Substitutions in a minibinder against a bacterial DUF4920 domain-containing protein

This site on a bacterial DUF4920 domain-containing protein mixes nonpolar side chains with acidic residues and lysines across its strands and loops. A binder, here a helical one of 75 residues, has to cover greasy surface while accommodating charges of both signs. All structures were predicted, and every effect on binding was computed from them rather than measured.

Target sequence: MKRFVLFLLLSVVFIFNSHSQEGVKYGKKLVLKEKTQISELFKNPKKYVGKTVQVEGLIVKVCEKRGCWIDIVSDKEFEKIRLKVDDGVIVFPMEEKGKKIIAEGVFEALVYTKEDLIEQGEHMAKEYGTKFDPKTITKGKTEYRLKGLGAVVN

Starting binder sequence: GLAEVLREEVRRSGEAQEILRAYQKLRREGWNMEAKRNFNRQMSAFFRRLRQRLKDQYPEEEFYAQAWMLLDELQ

Computed backbone of the complex, before any changes:
């Protein structure tokens, strides 16, 4: 009986310690009580565009220059969402790569025309000193990302 | 660890190396969004088969996050 009670107390202590190690906070406090799966955002984007959502996942990339965006892996394999903040609002250090994040942001649709994508391709080619063939751009696209409001990284 | 396992499997695979070389050639010759999409599709299929060969011993989220980070490094 004493040993059983001791094990229960140790378990309680571990639970408190895990809770007290909630991680590094960025931006605004998280206020949503439920998370939305990243795959659900991409499956039904019109449902979520313009709405604040809370997502979670592993950080697989951090902006090297200013730390103003990260890529978060989806629950669906090889799917990710970019969380971007205005320059200087939130700065994610490179050390957060590989860590679990819970983030809140506004789900945005970015609509690019064919001409927008051609201009982007020509800009990238000029920046990297490579060639670009605009004939490879046959249509426009819509990209989705989060405008970041706040996050906790563990 | 898993990152080292994935790196070695890509290094040893003739299939993965051929995919990587084809992408790198197209990138050097010009910006091509379809080439990038095809590269991602082909490497994703490679990693999916690799996870099965490893008998799914790694949690799915961890495996594909590490695979994605390696893929980003190779681009």
């Amino acid at each position: 009986m004493k040993r059983f009670v001791l094990f229960l107390l140790l378990s309680v202590v571990f639970i408190f310690n895990s809770h007290s190690q909630e991680g590094v906070k960025y931006g605004k406090k998280l206020v949503l009580k439920e998370k939305t799966q990243i795959s659900e955002l991409f499956k039904n984007p019109k449902k979520y565009v313009g709405k604040t959502v809370q997502v979670e996942g592993l950080i697989v990339k951090v902006c090297e220059k200013r730390g103003c965006w990260i890529d978060i892996v989806s629950d669906k394999e090889f799917e990710k969402i970019r969380l971007k903040v205005d320059d200087g609002v939130i700065v994610f250090p490179m050390e957060e790569k590989g860590k679990k994040i819970i983030a809140e942001g506004v789900f945005e649709a970015l609509v690019y025309t064919k001409e927008d994508l051609i201009e982007q391709g020509e800009h990238m080619a000029k920046e990297y000193g490579t060639k670009f063939d605009p004939k490879t751009i046959t249509k426009g696209k819509t990209e989705y990302r989060l405008k970041g409001l706040g996050a906790v990284v563990n | 660890g898993l990152a080292e396992v994935l790196r070695e499997e890509v290094r040893r695979s003739g299939e993965a190396q051929e995919i990587l070389r084809a992408y790198q050639k197209l990138r050097r010759e010009g910006w091509n969004m379809e080439a990038k999409r095809n590269f991602n599709r082909q490497m994703s299929a490679f990693f999916r088969r690799l996870r099965q060969r490893l008998k799914d011993q790694y949690p799915e989220e961890e495996f594909y996050a590490q695979a994605w980070m390696l893929l980003d490094e190779l681009q």

Each mutant was made from, and compared with, the best design up to that point, called the parent.

1. Ser44Glu, in binder helix 3, gave a predicted gain and was carried forward. The starting design could not be placed reliably on the target, whereas the mutant docked with Glu44 against target Phe78. The longer side chain may have offered its methylene groups to the ring, although without a reliable starting pose the cause remained uncertain.

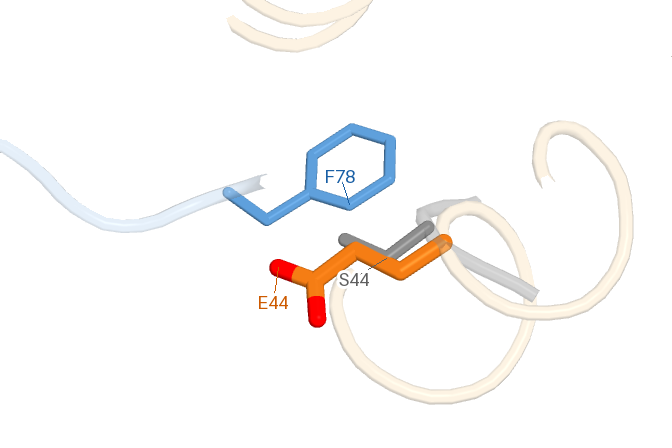
Ser44Glu is shown beside target Phe78, with the old side chain in gray, the new one in orange and the target in blue. Only one of the repeated predictions is pictured each time, with dashes for its possible hydrogen bonds; the discussion ignores those that don't recur across predictions.

2. Glu60Arg, in helix 4, was computed to be favorable and joined the parent. Glu60 had sat close to the like charge of target Glu77. Arginine formed a salt bridge with that residue and a hydrogen bond to the backbone of target Asp75. Relief of the repulsion probably helped outweigh the loss of a backbone hydrogen bond between binder Trp31 and target Lys131.

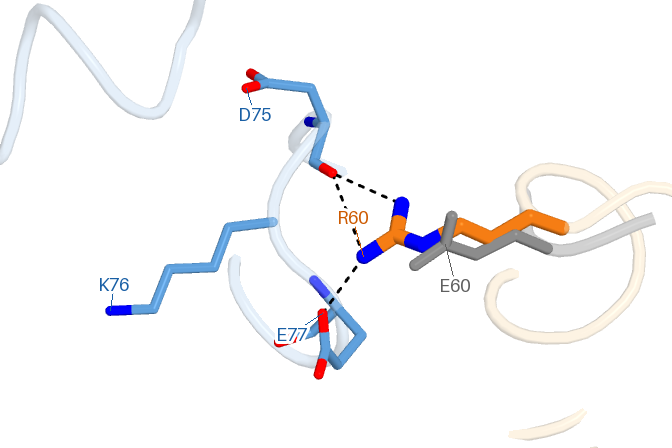
Glu60Arg is shown with target Asp75, Lys76 and Glu77.

3. Glu29Arg, in helix 2, was predicted to be neutral, and the parent stood. Neither residue made a lasting contact with the target, so this charge reversal apparently had no partner to act on.

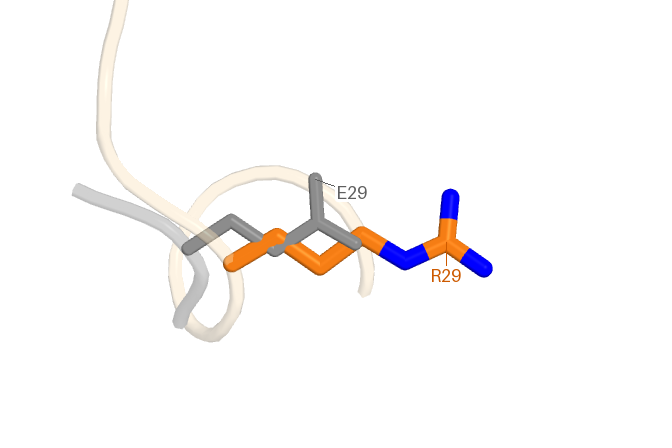
Glu29Arg is shown with the old binder superimposed on the new pose and no target residue near enough to draw.

4. Met33Val, in helix 3, came out level in the prediction and was not kept. Neither methionine nor the shorter, branched valine engaged the target consistently. Elsewhere, binder Trp68 picked up a contact with target Val73, to no evident benefit.

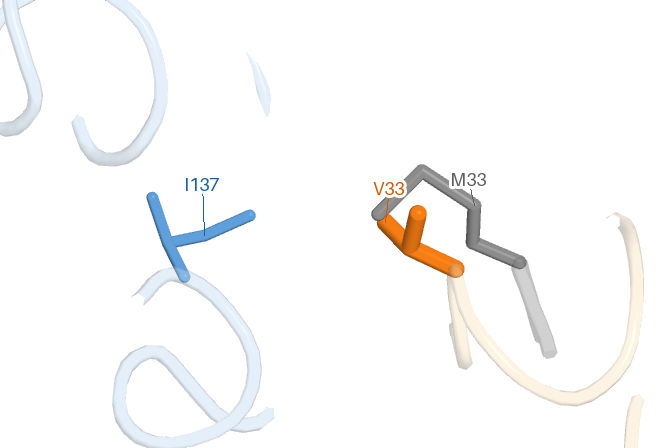
Met33Val is shown with target Ile137.

5. Ala67Phe, in helix 4, brought a large predicted loss and was discarded. The alanine methyl group had rested against target Phe78, and with phenylalanine in its place the binder no longer had a dependable pose. The helix probably approached the target ring too closely to admit a bulky side chain.

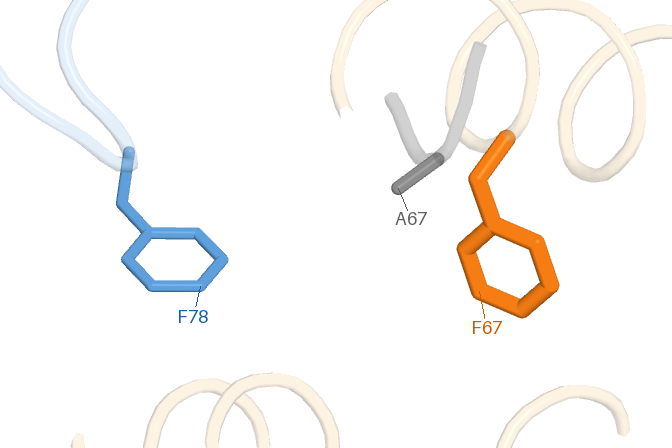
Ala67Phe is shown with target Phe78.

6. Trp68Met, in helix 4, came out ahead in the prediction and was retained. Tryptophan had lain against target Val60, Phe78 and Lys80. Methionine kept Phe78 and Lys80 and exchanged Val60 for Val73. A flexible nonpolar chain may have fitted this surface more comfortably than the rigid indole.

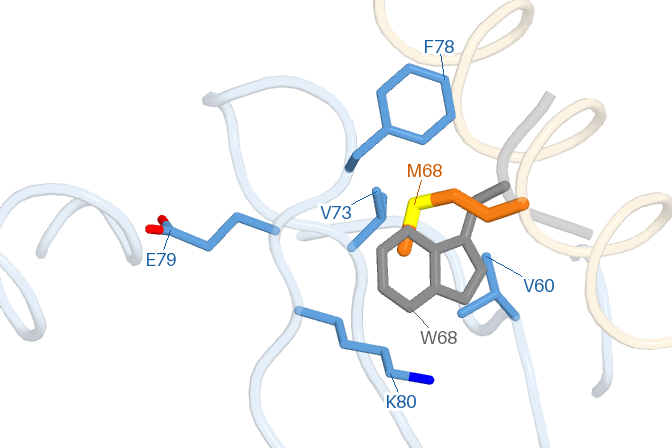
Trp68Met is shown with target Val60, Val73, Phe78, Glu79 and Lys80.

7. Asn38Glu, in helix 3, produced no predicted change and was set aside. The position had no persistent target contact as either amide or acid, so the added charge presumably stayed in solvent.

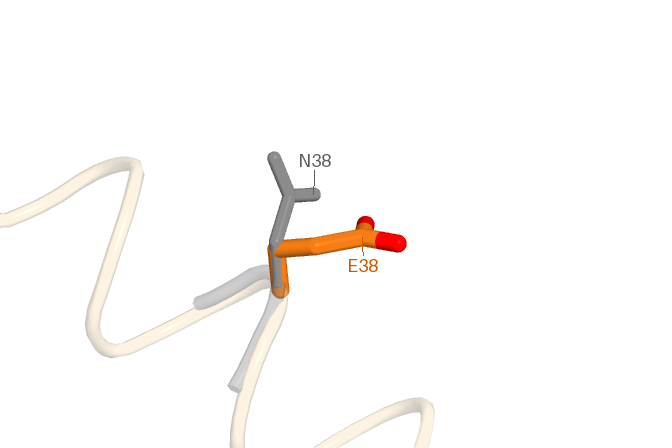
Asn38Glu is shown with no target residue close enough to draw.

8. Met69Gln, in helix 4, was predicted to be deleterious, so methionine stayed. Both side chains touched target Val60 and Lys97, and the contacts alone did not explain the result. Plausibly, a polar amide was harder to bury than a thioether against valine and the hydrocarbon stem of lysine.

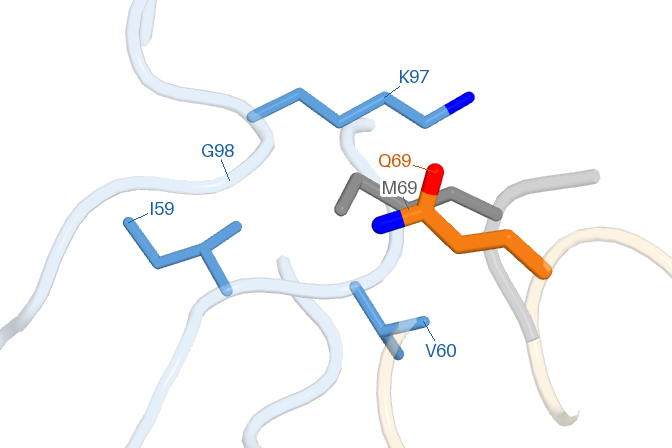
Met69Gln is shown with target Ile59, Val60, Lys97 and Gly98.

9. Leu71Met, in helix 4, was predicted to be beneficial, and the mutant became the parent. Both residues leaned on target Phe78, but new contacts appeared elsewhere: binder Glu29 and Gly30 made backbone hydrogen bonds with target Lys131, and binder Trp31 settled against the same lysine. The unbranched methionine may have let the binder sit in a way that engaged this other loop.

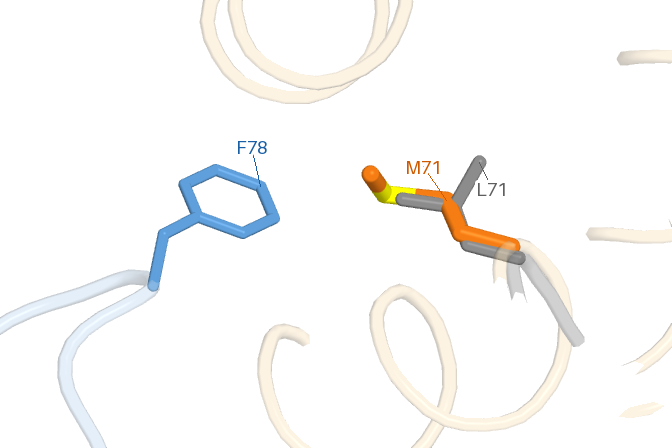
Leu71Met is shown with target Phe78.

10. Asp72Gln, in helix 4, was computed to be neutral and was not adopted. Aspartate had both touched target Lys61 and formed a salt bridge with it. Glutamine preserved the contact without the charge pairing, suggesting that the bridge added little, as is common for ion pairs near solvent.

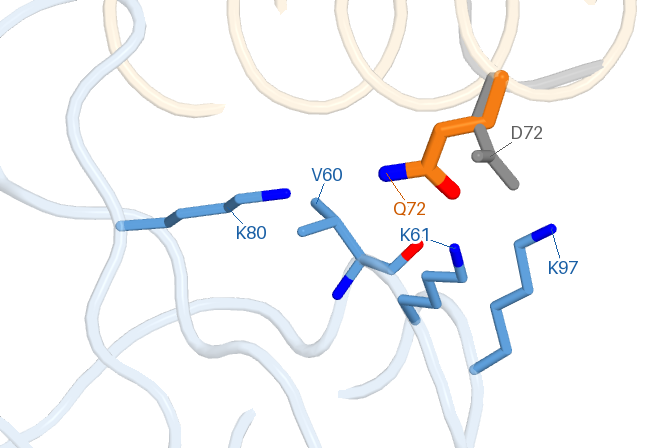
Asp72Gln is shown with target Val60, Lys61, Lys80 and Lys97.

11. With Glu34His, in helix 3, the prediction stayed about level, and the parent was unchanged. Glutamate had only grazed target Thr136, and histidine found no regular partner. Binder Met33 also lost its contact with target Phe132, so neither interaction appeared important.

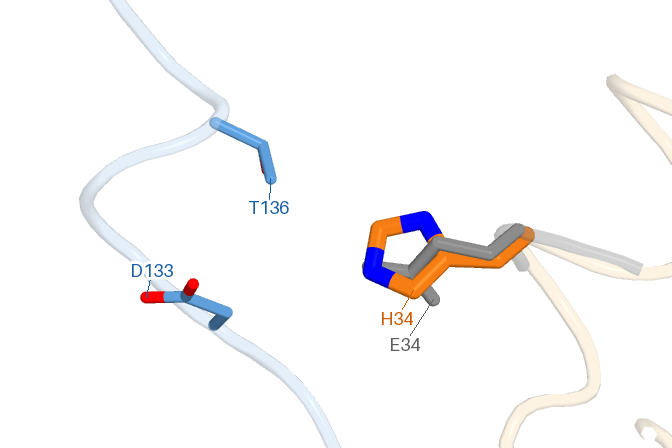
Glu34His is shown with target Asp133 and Thr136.

12. Met69Gln, now made in the parent carrying Met71, came out behind in the prediction and was dropped. Met69 had reached target Val60, Lys97 and Gly98, while glutamine retained only Val60 and Lys97. The same outcome in a different background strengthened the inference that this position suited a nonpolar side chain.

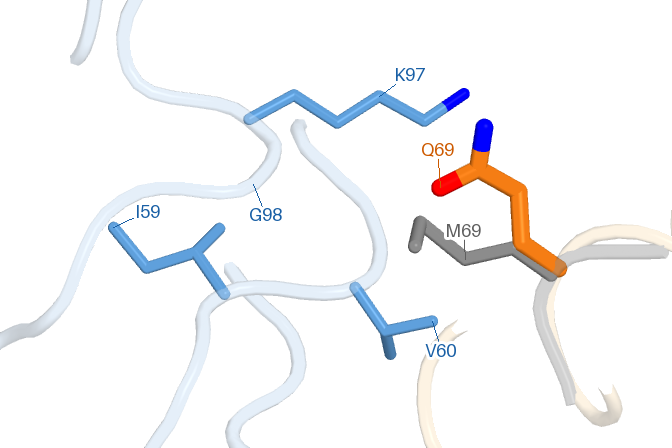
Met69Gln is shown with target Ile59, Val60, Lys97 and Gly98.

13. Glu44Tyr, in helix 3, was computed to be strongly unfavorable and was rejected. Tyrosine still met target Phe78, as glutamate had. However, binder Gly30 lost its backbone hydrogen bond with target Lys131, and binder Trp31 came away from target Lys131 and Phe132. The bulky ring may have shifted the binder enough to loosen its hold on that loop.

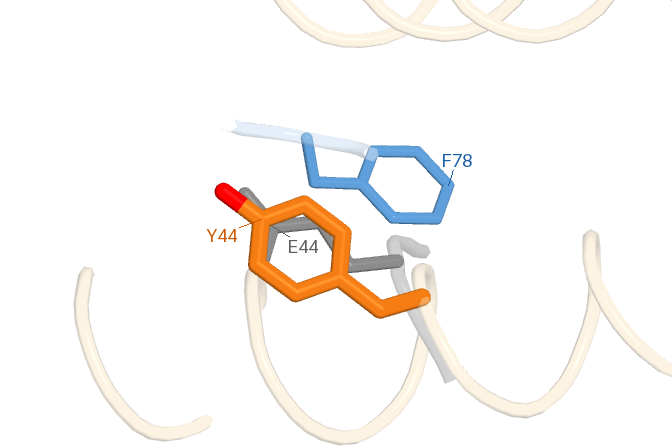
Glu44Tyr is shown with target Phe78.

14. Met33Gln, in helix 3, gave neither a predicted gain nor a loss, and methionine was kept. Glutamine gave up the contact with target Phe132. Binder Trp31 also parted from that ring, and binder Asn32 from target Thr130. These contacts seemed dispensable, in keeping with the earlier tolerance of valine here.

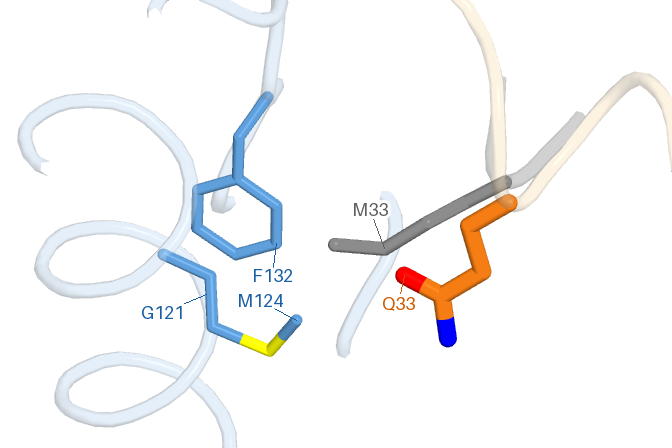
Met33Gln is shown with target Gly121, Met124 and Phe132.

15. Glu34Thr, in helix 3, was predicted to be neutral and was not carried forward. The faint contact with target Thr136 disappeared, and threonine made no stable replacement. As with histidine, the result suggested a permissive position at the edge of the interface.

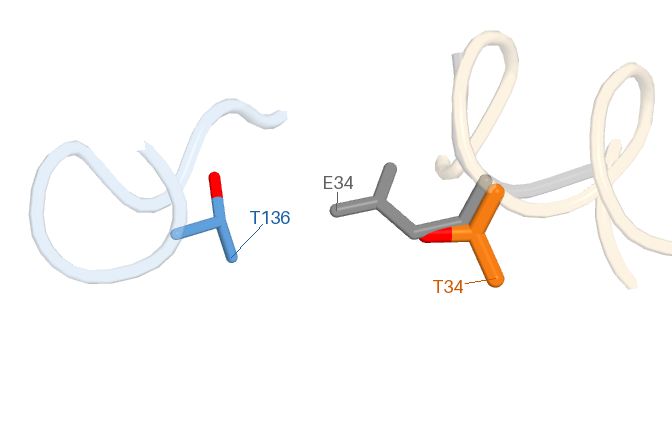
Glu34Thr is shown with target Thr136.

16. Arg60Ala, in helix 4, came out about even in the prediction, leaving arginine in place. Alanine lost both the salt bridge with target Glu77 and the hydrogen bond to the target Asp75 backbone. The earlier predicted gain from Glu60Arg therefore probably owed more to removing a repulsive acid than to the bonds arginine made.

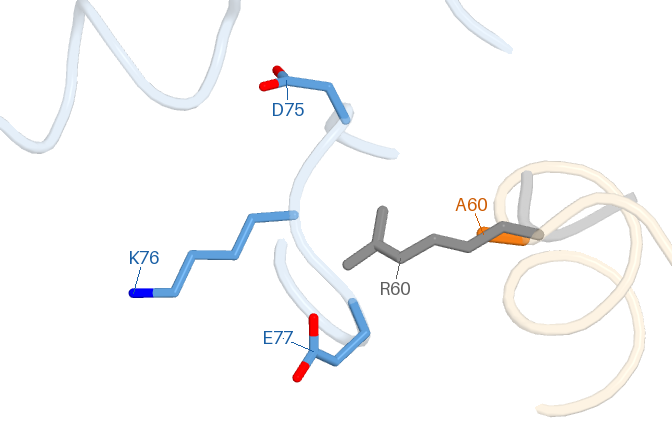
Arg60Ala is shown with target Asp75, Lys76 and Glu77.

The best design overall was mutant 9, which combined Ser44Glu, Glu60Arg, Trp68Met and Leu71Met. It came out far ahead of the start in the prediction, with a confidently modelled interface.

Final binder sequence: GLAEVLREEVRRSGEAQEILRAYQKLRREGWNMEAKRNFNRQMEAFFRRLRQRLKDQYPREEFYAQAMMLMDELQ

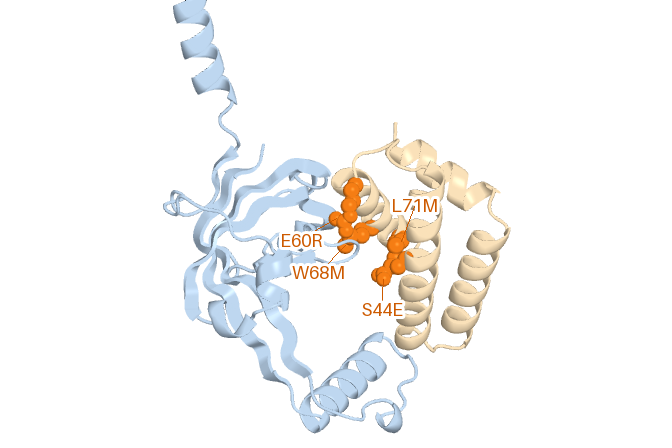
The whole final complex is shown with the target in pale blue, the binder in pale orange and the side chains that differ from the start as orange spheres.

The predictions favored a close fit around target Phe78, which was surrounded by binder Glu44, Arg48, Tyr64, Ala67, Met68 and Met71. Among the residues compared, they preferred small alanine at binder position 67, flexible methionine at 68 and 71, and glutamate over serine or tyrosine at 44. Nearby, they favored nonpolar Met69 on the binder against target Val60, Lys97 and Gly98. The hold of binder residues 29 to 31 on target Lys131 also accompanied better predictions, although no substitution isolated its contribution.

For charge, the predictions favored avoiding repulsion over adding salt bridges: arginine or alanine served at binder position 60, and aspartate or glutamine at 72. The modelled bridges from binder Arg48 to target Glu77 and from binder Glu61 to target Lys100 went untested, as did the contacts of binder Glu61 and Ala65 with target Leu58. Binder positions 29, 33, 34 and 38 tolerated the side chains tried. The choices to avoid on the binder, by these predictions, were bulky aromatics at 44, 67 and 68, a polar amide at 69, and an acid at 60 facing target Glu77.